Researcher: The target is a subunit of the archaeal KEOPS complex, possibly just one domain of it, and the binder is a nanobody.

Target sequence: MGEQEYEVEITHEGEEEVLRKFLAAMPNFGDNGSKIVAEISNNILRIKITAGDIKTIRSLGDKVMVAMAEIEDSL

Starting nanobody, our first baseline: QVQLQESGGGLVQAGGSLKLSCTASGLISSLKTMGWFRQIARKKREFVASIYSLGGGTNYLDSVKGRFIISRDDAKNTLYLQMNSLKPEDTAVYYCAAAREYVLGIGDDGYDYWGQGTQVTVSS

Predicted structure:
Amino acid sequence: MGEQEYEVEITHEGEEEVLRKFLAAMPNFGDNGSKIVAEISNNILRIKITAGDIKTIRSLGDKVMVAMAEIEDSL
Amino acid sequence: QVQLQESGGGLVQAGGSLKLSCTASGLISSLKTMGWFRQIARKKREFVASIYSLGGGTNYLDSVKGRFIISRDDAKNTLYLQMNSLKPEDTAVYYCAAAREYVLGIGDDGYDYWGQGTQVTVSS
């Protein structure tokens, strides 16, 4: 069996200045077993999470969603 | 390709300071994340600090917060790590890293480019 790699993408729309504030306020996530990257373009923040198991993907995805909600409430 | 070269490592007494530099070379249009990792022999690389190109947002390992300051000078293609109040447990090889994307985690998998490392040794 080959190794499995799981990926999820989370997006958030907004003005780029606001999206930069979201990015700067995001906490650190994950460990050396996961990859979390983001981009901002066309008024969309795209966060991509890659990990070797589905539980890690779900846990990190949930943490990102919570962080985004908390940052949005503080703006 | 981007090539990264660290400098500024060395031997320092506990409580002392060092400033690391990392110069980027090659064709570089944008590095959205730059950071520092460190490695003690036979252990996995440990995240130390990172900085984003936009807004200068920074992230730090909890054990170095308040002692280390990451900064970048985009005009010189240079990343810095000011290390103050150094402790013996800070002894490691320090690596400069960079990515074309914003890296949100503490893992090293999101970084595209790596330097060769510079040794920092803190004596008691």

Numbering runs sequentially along each chain, with no antibody scheme. Where is the site?

Modeller: It spans a target helix carrying R20, L23 and A24, a loop region from M26 to S34, and strand residues K35 to I40 and I47. The nanobody's CDR2 meets the helix, while CDR3 follows the strand and loop. All structures and binding changes here are computed, and none is confirmed by measurement.

Researcher: Take L104I in CDR3. The leucine sits against target L23, F29, I36, A38 and I47, with backbone hydrogen bonds to F29 and I36.

Modeller: Predicted affinity is about the same, so the baseline stays. Isoleucine gains target M26 but gives up A38 and the bond to F29. This hydrophobic pocket seems to accept either aliphatic shape.

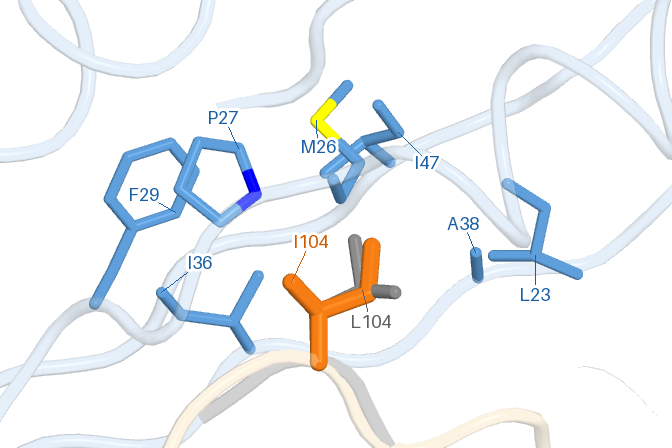
L104I among target L23, M26, F29, I36 and I47, with the old side chain gray, the new one orange and target residues blue. Only one of the repeated predictions is pictured each time, with dashes for its possible hydrogen bonds; the text counts only contacts that most of the models share.

Researcher: What about V103S? This CDR3 valine only grazes target I36 and V37.

Modeller: Predicted affinity is far lower, and the mutant has no reliable docked position. Such light contact doesn't explain the drop. Valine may help hold CDR3 in an extended shape.

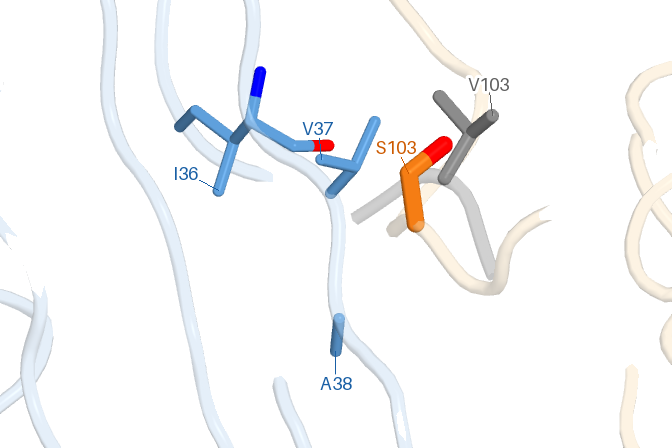
V103S overlaid on the baseline pose, near target I36, V37 and A38.

Researcher: In CDR2, Y52 rests against target L23. What does Y52W do?

Modeller: It lowers predicted affinity. Tryptophan reaches target A24 as well as L23, but framework R45 loses its backbone hydrogen bond to target N32. The larger ring may shift how the nanobody sits.

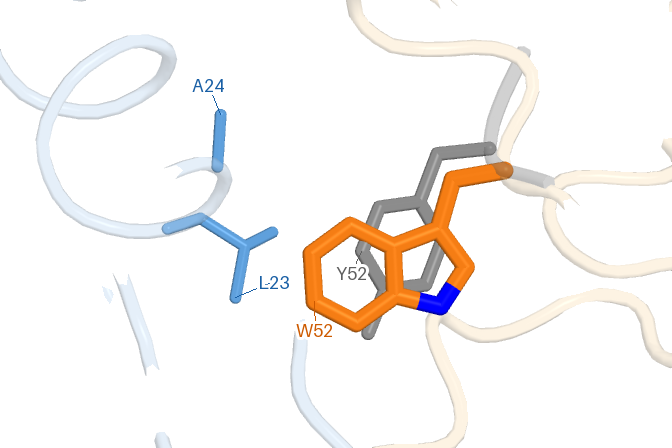
Y52W beside target L23 and A24.

Researcher: And V103T, at the valine that brushes target I36 and V37?

Modeller: The predicted affinity falls steeply, with no dependable pose. Threonine is shaped like valine, yet fares as serine does, which suggests the position needs a nonpolar side chain.

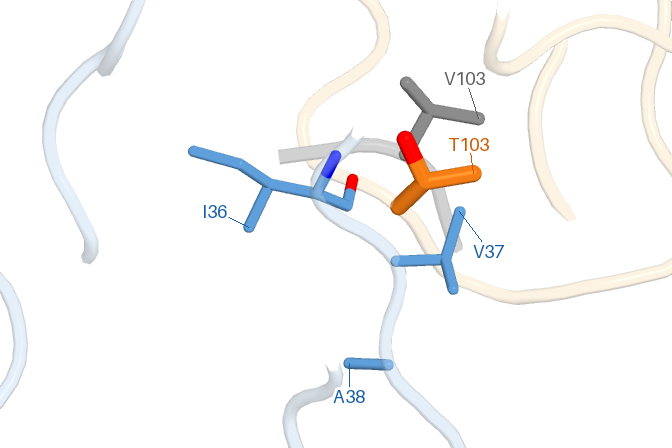
V103T overlaid on the baseline pose, near target I36, V37 and A38.

Researcher: Y102 in CDR3 contacts target L23 and A38, and pairs its backbone with A38. How does Y102W fare?

Modeller: Its predicted affinity is much lower, and its placement is uncertain. Tryptophan may be too bulky to fit between helix and strand.

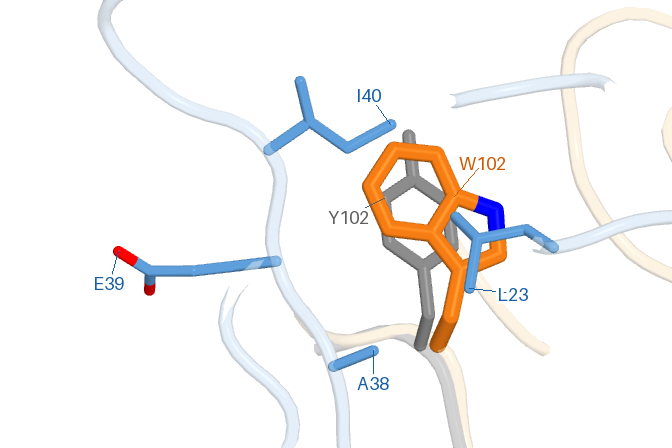
Y102W with target L23, A38, E39 and I40.

Researcher: Consider G107R, where the CDR3 glycine makes faint contact with target D31, N32 and S34.

Modeller: Far lower predicted affinity, with no trustworthy pose. Arginine could in principle pair with target D31, but it probably lacks room, or the loop needs glycine's backbone freedom.

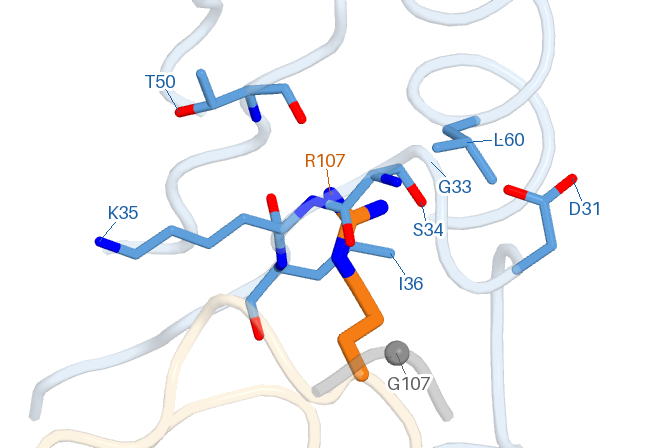
G107R overlaid on the baseline pose, near target D31, S34, K35 and I36.

Researcher: S53 in CDR2 has no consistent contact with the target. What happens with S53V?

Modeller: Predicted affinity is higher, and this mutant becomes the baseline. Valine makes no lasting contact either, but K32 in CDR1 gains a salt bridge to target E39, which CDR3's E101 now also touches. The effect looks indirect, perhaps through a change in how the loops settle.

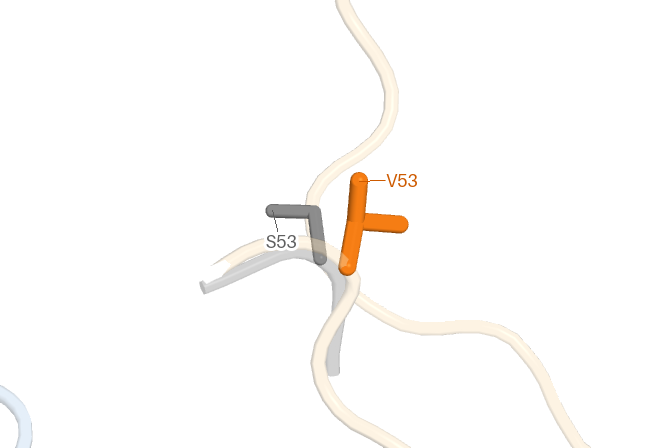
S53V, with no target residue close enough to be drawn.

Researcher: Now N59D, in CDR2, where the asparagine lies against target N28.

Modeller: Predicted affinity hardly moves, so N59 stays. Aspartate keeps the contact and adds a hydrogen bond to target N28. The cost of stripping water from a charged group may cancel that gain.

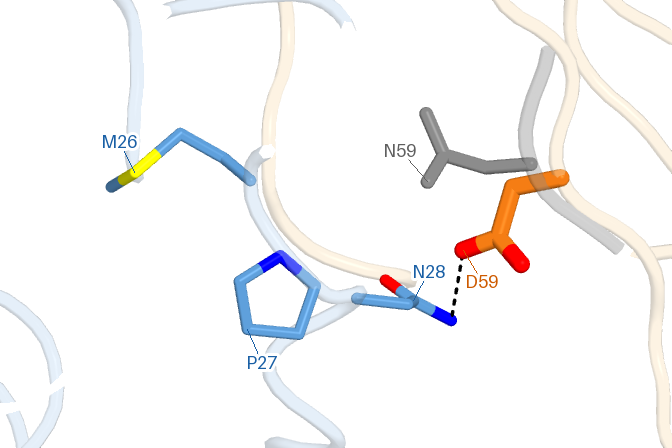
N59D beside target M26, P27 and N28.

Researcher: G57 in CDR2 just skims target A24. What about G57Q?

Modeller: There is no real change in predicted affinity, and glycine is kept. Glutamine leans on target A24, but binder Y102, L104 and I106 lose contact with target I40, L23 and N28, respectively. The peripheral gain may be offset in CDR3.

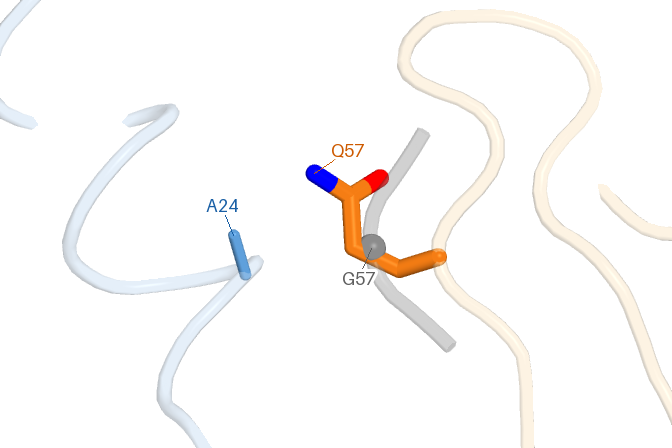
G57Q next to target A24.

Researcher: Binder Y102 now touches target L23, A38 and I40, and keeps its backbone bond to A38. What does Y102D do?

Modeller: It leaves predicted affinity roughly level and isn't adopted. Aspartate forms a salt bridge with target R20 and retains L23, A38 and the backbone bond. It loses I40, and binder K32's bridge to target E39 goes too, so this looks like a trade. The position evidently needs no ring.

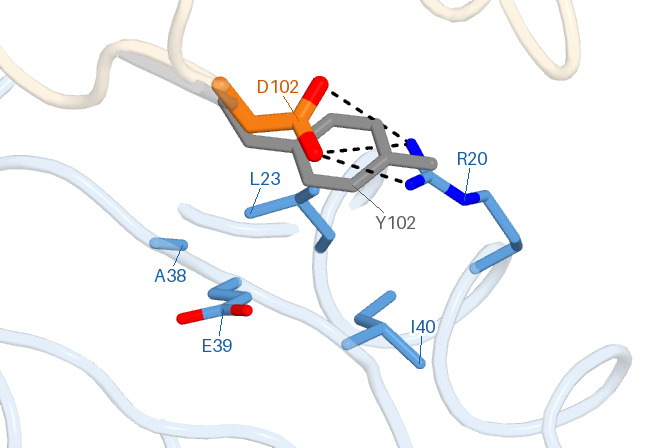
Y102D with target R20, L23, A38 and I40.

Researcher: Then L104Y. In this baseline the leucine nestles among target L23, M26, F29, I36 and I47, its backbone bonded to F29 and I36.

Modeller: Predicted affinity drops sharply. Tyrosine hydrogen-bonds to the backbone of target L23 and touches A38, but loses F29 and I47. Binder K32's salt bridge and Y52's contact with target L23 also vanish. The ring seems too large to seat as leucine does.

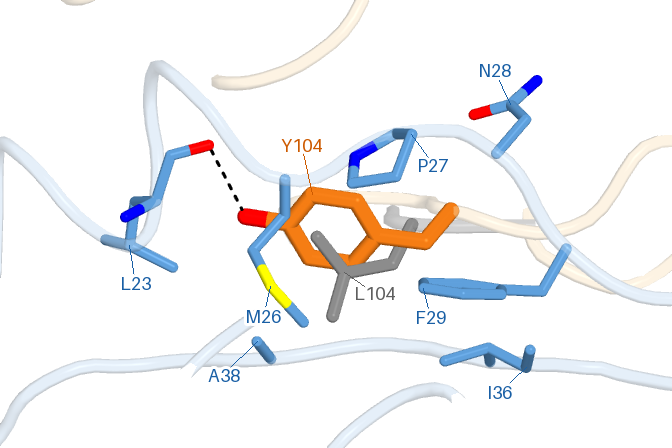
L104Y among target L23, M26, F29, I36 and A38.

Researcher: What about L104F with I106T? L104 fills that pocket, while I106, also in CDR3, lies along target N28 and G30 with a backbone bond to F29.

Modeller: Together they give much lower predicted affinity and no credible pose. A ring at binder position 104 is suspect, given tyrosine, but threonine also removes nonpolar surface, and the effects can't be separated.

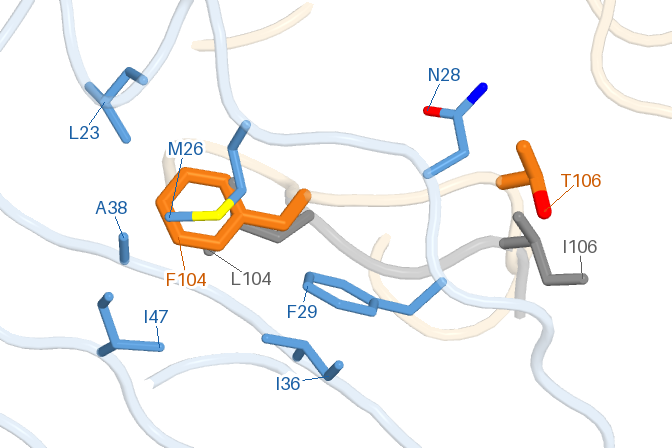
L104F and I106T with target L23, M26, N28, F29, I36 and I47.

Researcher: D109 in CDR3 rests against target K35. How does D109N come out?

Modeller: With higher predicted affinity, so it joins S53V in the baseline. Asparagine keeps the K35 contact and hydrogen-bonds to the backbone of target S34, while binder N59 gains a bond to target N28. The aspartate had no salt bridge to lose, and an amide can donate a hydrogen bond where a carboxylate cannot, which may explain the gain.

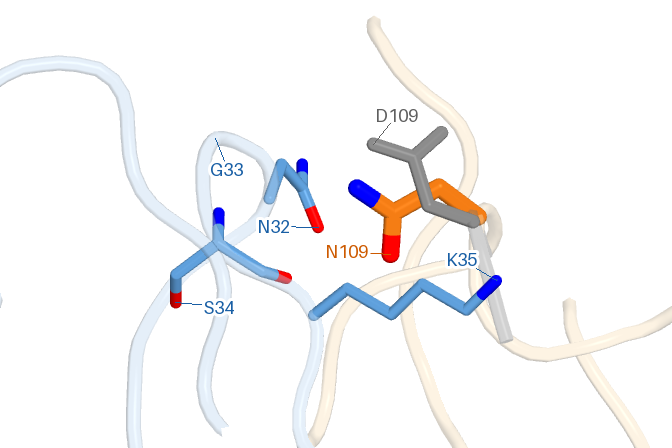
D109N near target N32, S34 and K35.

Researcher: Take Y52W with L54S, both in CDR2. Y52 now covers target L23 and A24, and L54 lies against target R20.

Modeller: Predicted affinity is far lower. Tryptophan keeps both contacts, but serine lets go of R20. Binder Y102 gains a hydrogen bond to R20 and loses target I40, and binder G105 loses its backbone bond to target I36. Y52W alone lowered predicted affinity on an earlier baseline. Losing leucine's contact may add to that, though L54S isn't isolated.

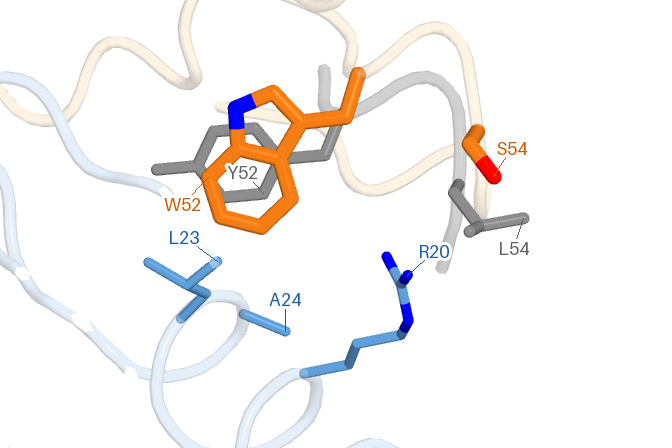
Y52W and L54S with target R20, L23 and A24.

Researcher: And I106F? The isoleucine touches target N28, G30 and D31, with its backbone bonded to F29.

Modeller: Predicted affinity is essentially unchanged, so the baseline holds. Phenylalanine swaps contact with target D31 for F29 and keeps the backbone bond. Binder G105 gains a backbone hydrogen bond to target N28, while framework F47 loses touch with N28. There appears to be room for a ring, but little benefit.

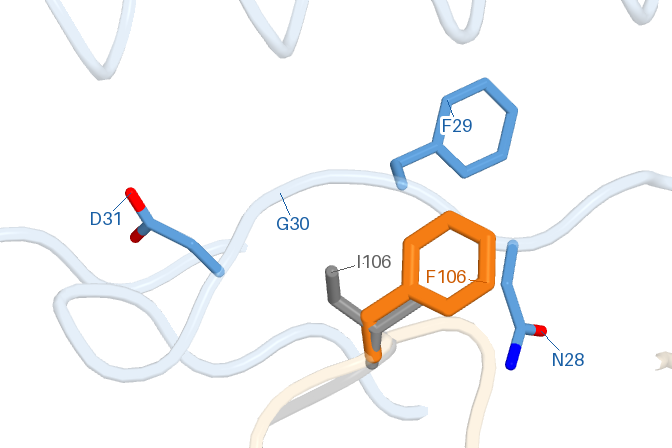
I106F along target N28, F29, G30 and D31.

Researcher: What does L104Y do with D109N in place? The leucine has the same pocket contacts and backbone bonds to target F29 and I36.

Modeller: Again, predicted affinity is much lower. Tyrosine bonds to target L23's backbone and this time keeps both backbone pairings, yet still misses I47. Binder F47 and N59 lose their contact and hydrogen bond, respectively, with target N28, and Y52 loses target A24. Poor side-chain fit is the likelier common cause.

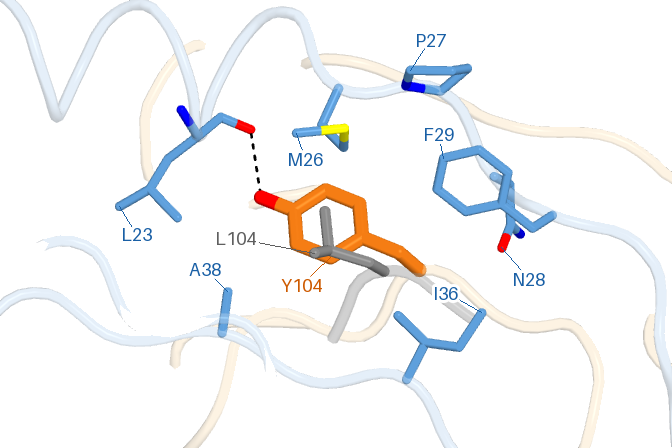
L104Y with target L23, M26, N28, F29, I36 and A38.

Researcher: Consider S50R with I106F. S50 in CDR2 has no persistent target contact, and I106 lies along target N28, G30 and D31, backbone-bonded to F29.

Modeller: Predicted affinity is higher, and both mutations enter the baseline. Arginine hydrogen-bonds to target N28 and the backbone of M26, while binder N59's bond to N28 disappears. Phenylalanine makes the same contacts as before. Since I106F alone was neutral, arginine's reach to the target loop probably supplies the gain, though the two may cooperate.

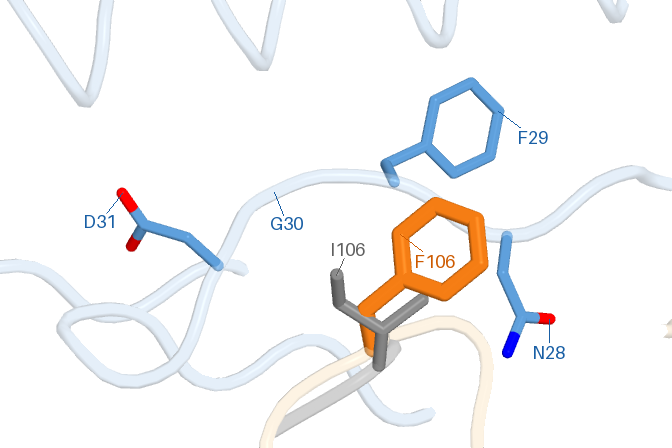
I106F in the double mutant, beside target N28, F29, G30 and D31.

Researcher: Which design is best overall?

Modeller: That one, carrying S50R, S53V, I106F and D109N. Its predicted affinity is far higher than the starting nanobody's, and its interface is modelled with confidence.

Final sequence: QVQLQESGGGLVQAGGSLKLSCTASGLISSLKTMGWFRQIARKKREFVARIYVLGGGTNYLDSVKGRFIISRDDAKNTLYLQMNSLKPEDTAVYYCAAAREYVLGFGDNGYDYWGQGTQVTVSS

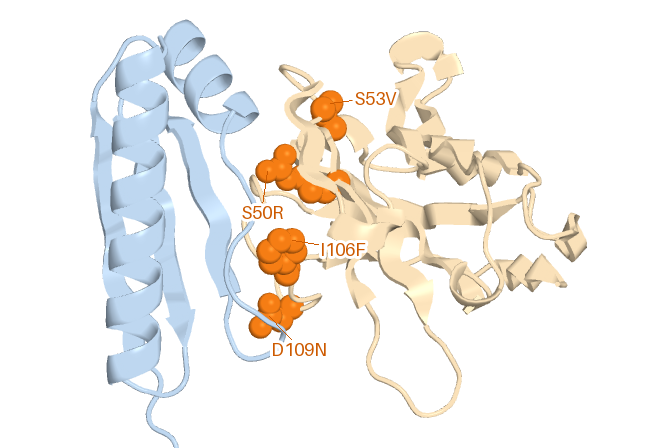
The whole final complex, with the target pale blue, the nanobody pale orange and side chains that differ from the start as orange spheres.

Researcher: So what does this target want from a binder?

Modeller: The predictions favor a CDR3 whose backbone pairs with target A38, I36 and F29. Binder position 104 needs leucine or isoleucine for the pocket around target L23, M26, I36 and I47. Beside it, they favor valine at 103 and glycine at 107, while 102 accepts tyrosine or aspartate and 106 isoleucine or phenylalanine.

Around that core, they favor hydrogen-bond donors that reach the target's loop: arginine at binder position 50 for M26 and N28, and asparagine at 109 for S34. Binder Y52 and L54 cover the helix, and V53 seems to help indirectly, with binder K32 bridging to target E39.

The binder changes they weigh against are tyrosine and possibly phenylalanine at 104, tryptophan at 52 or 102, small polar residues at 103 and arginine at 107. An extra hydrogen bond or salt bridge brings no predicted gain here when it costs the surrounding fit.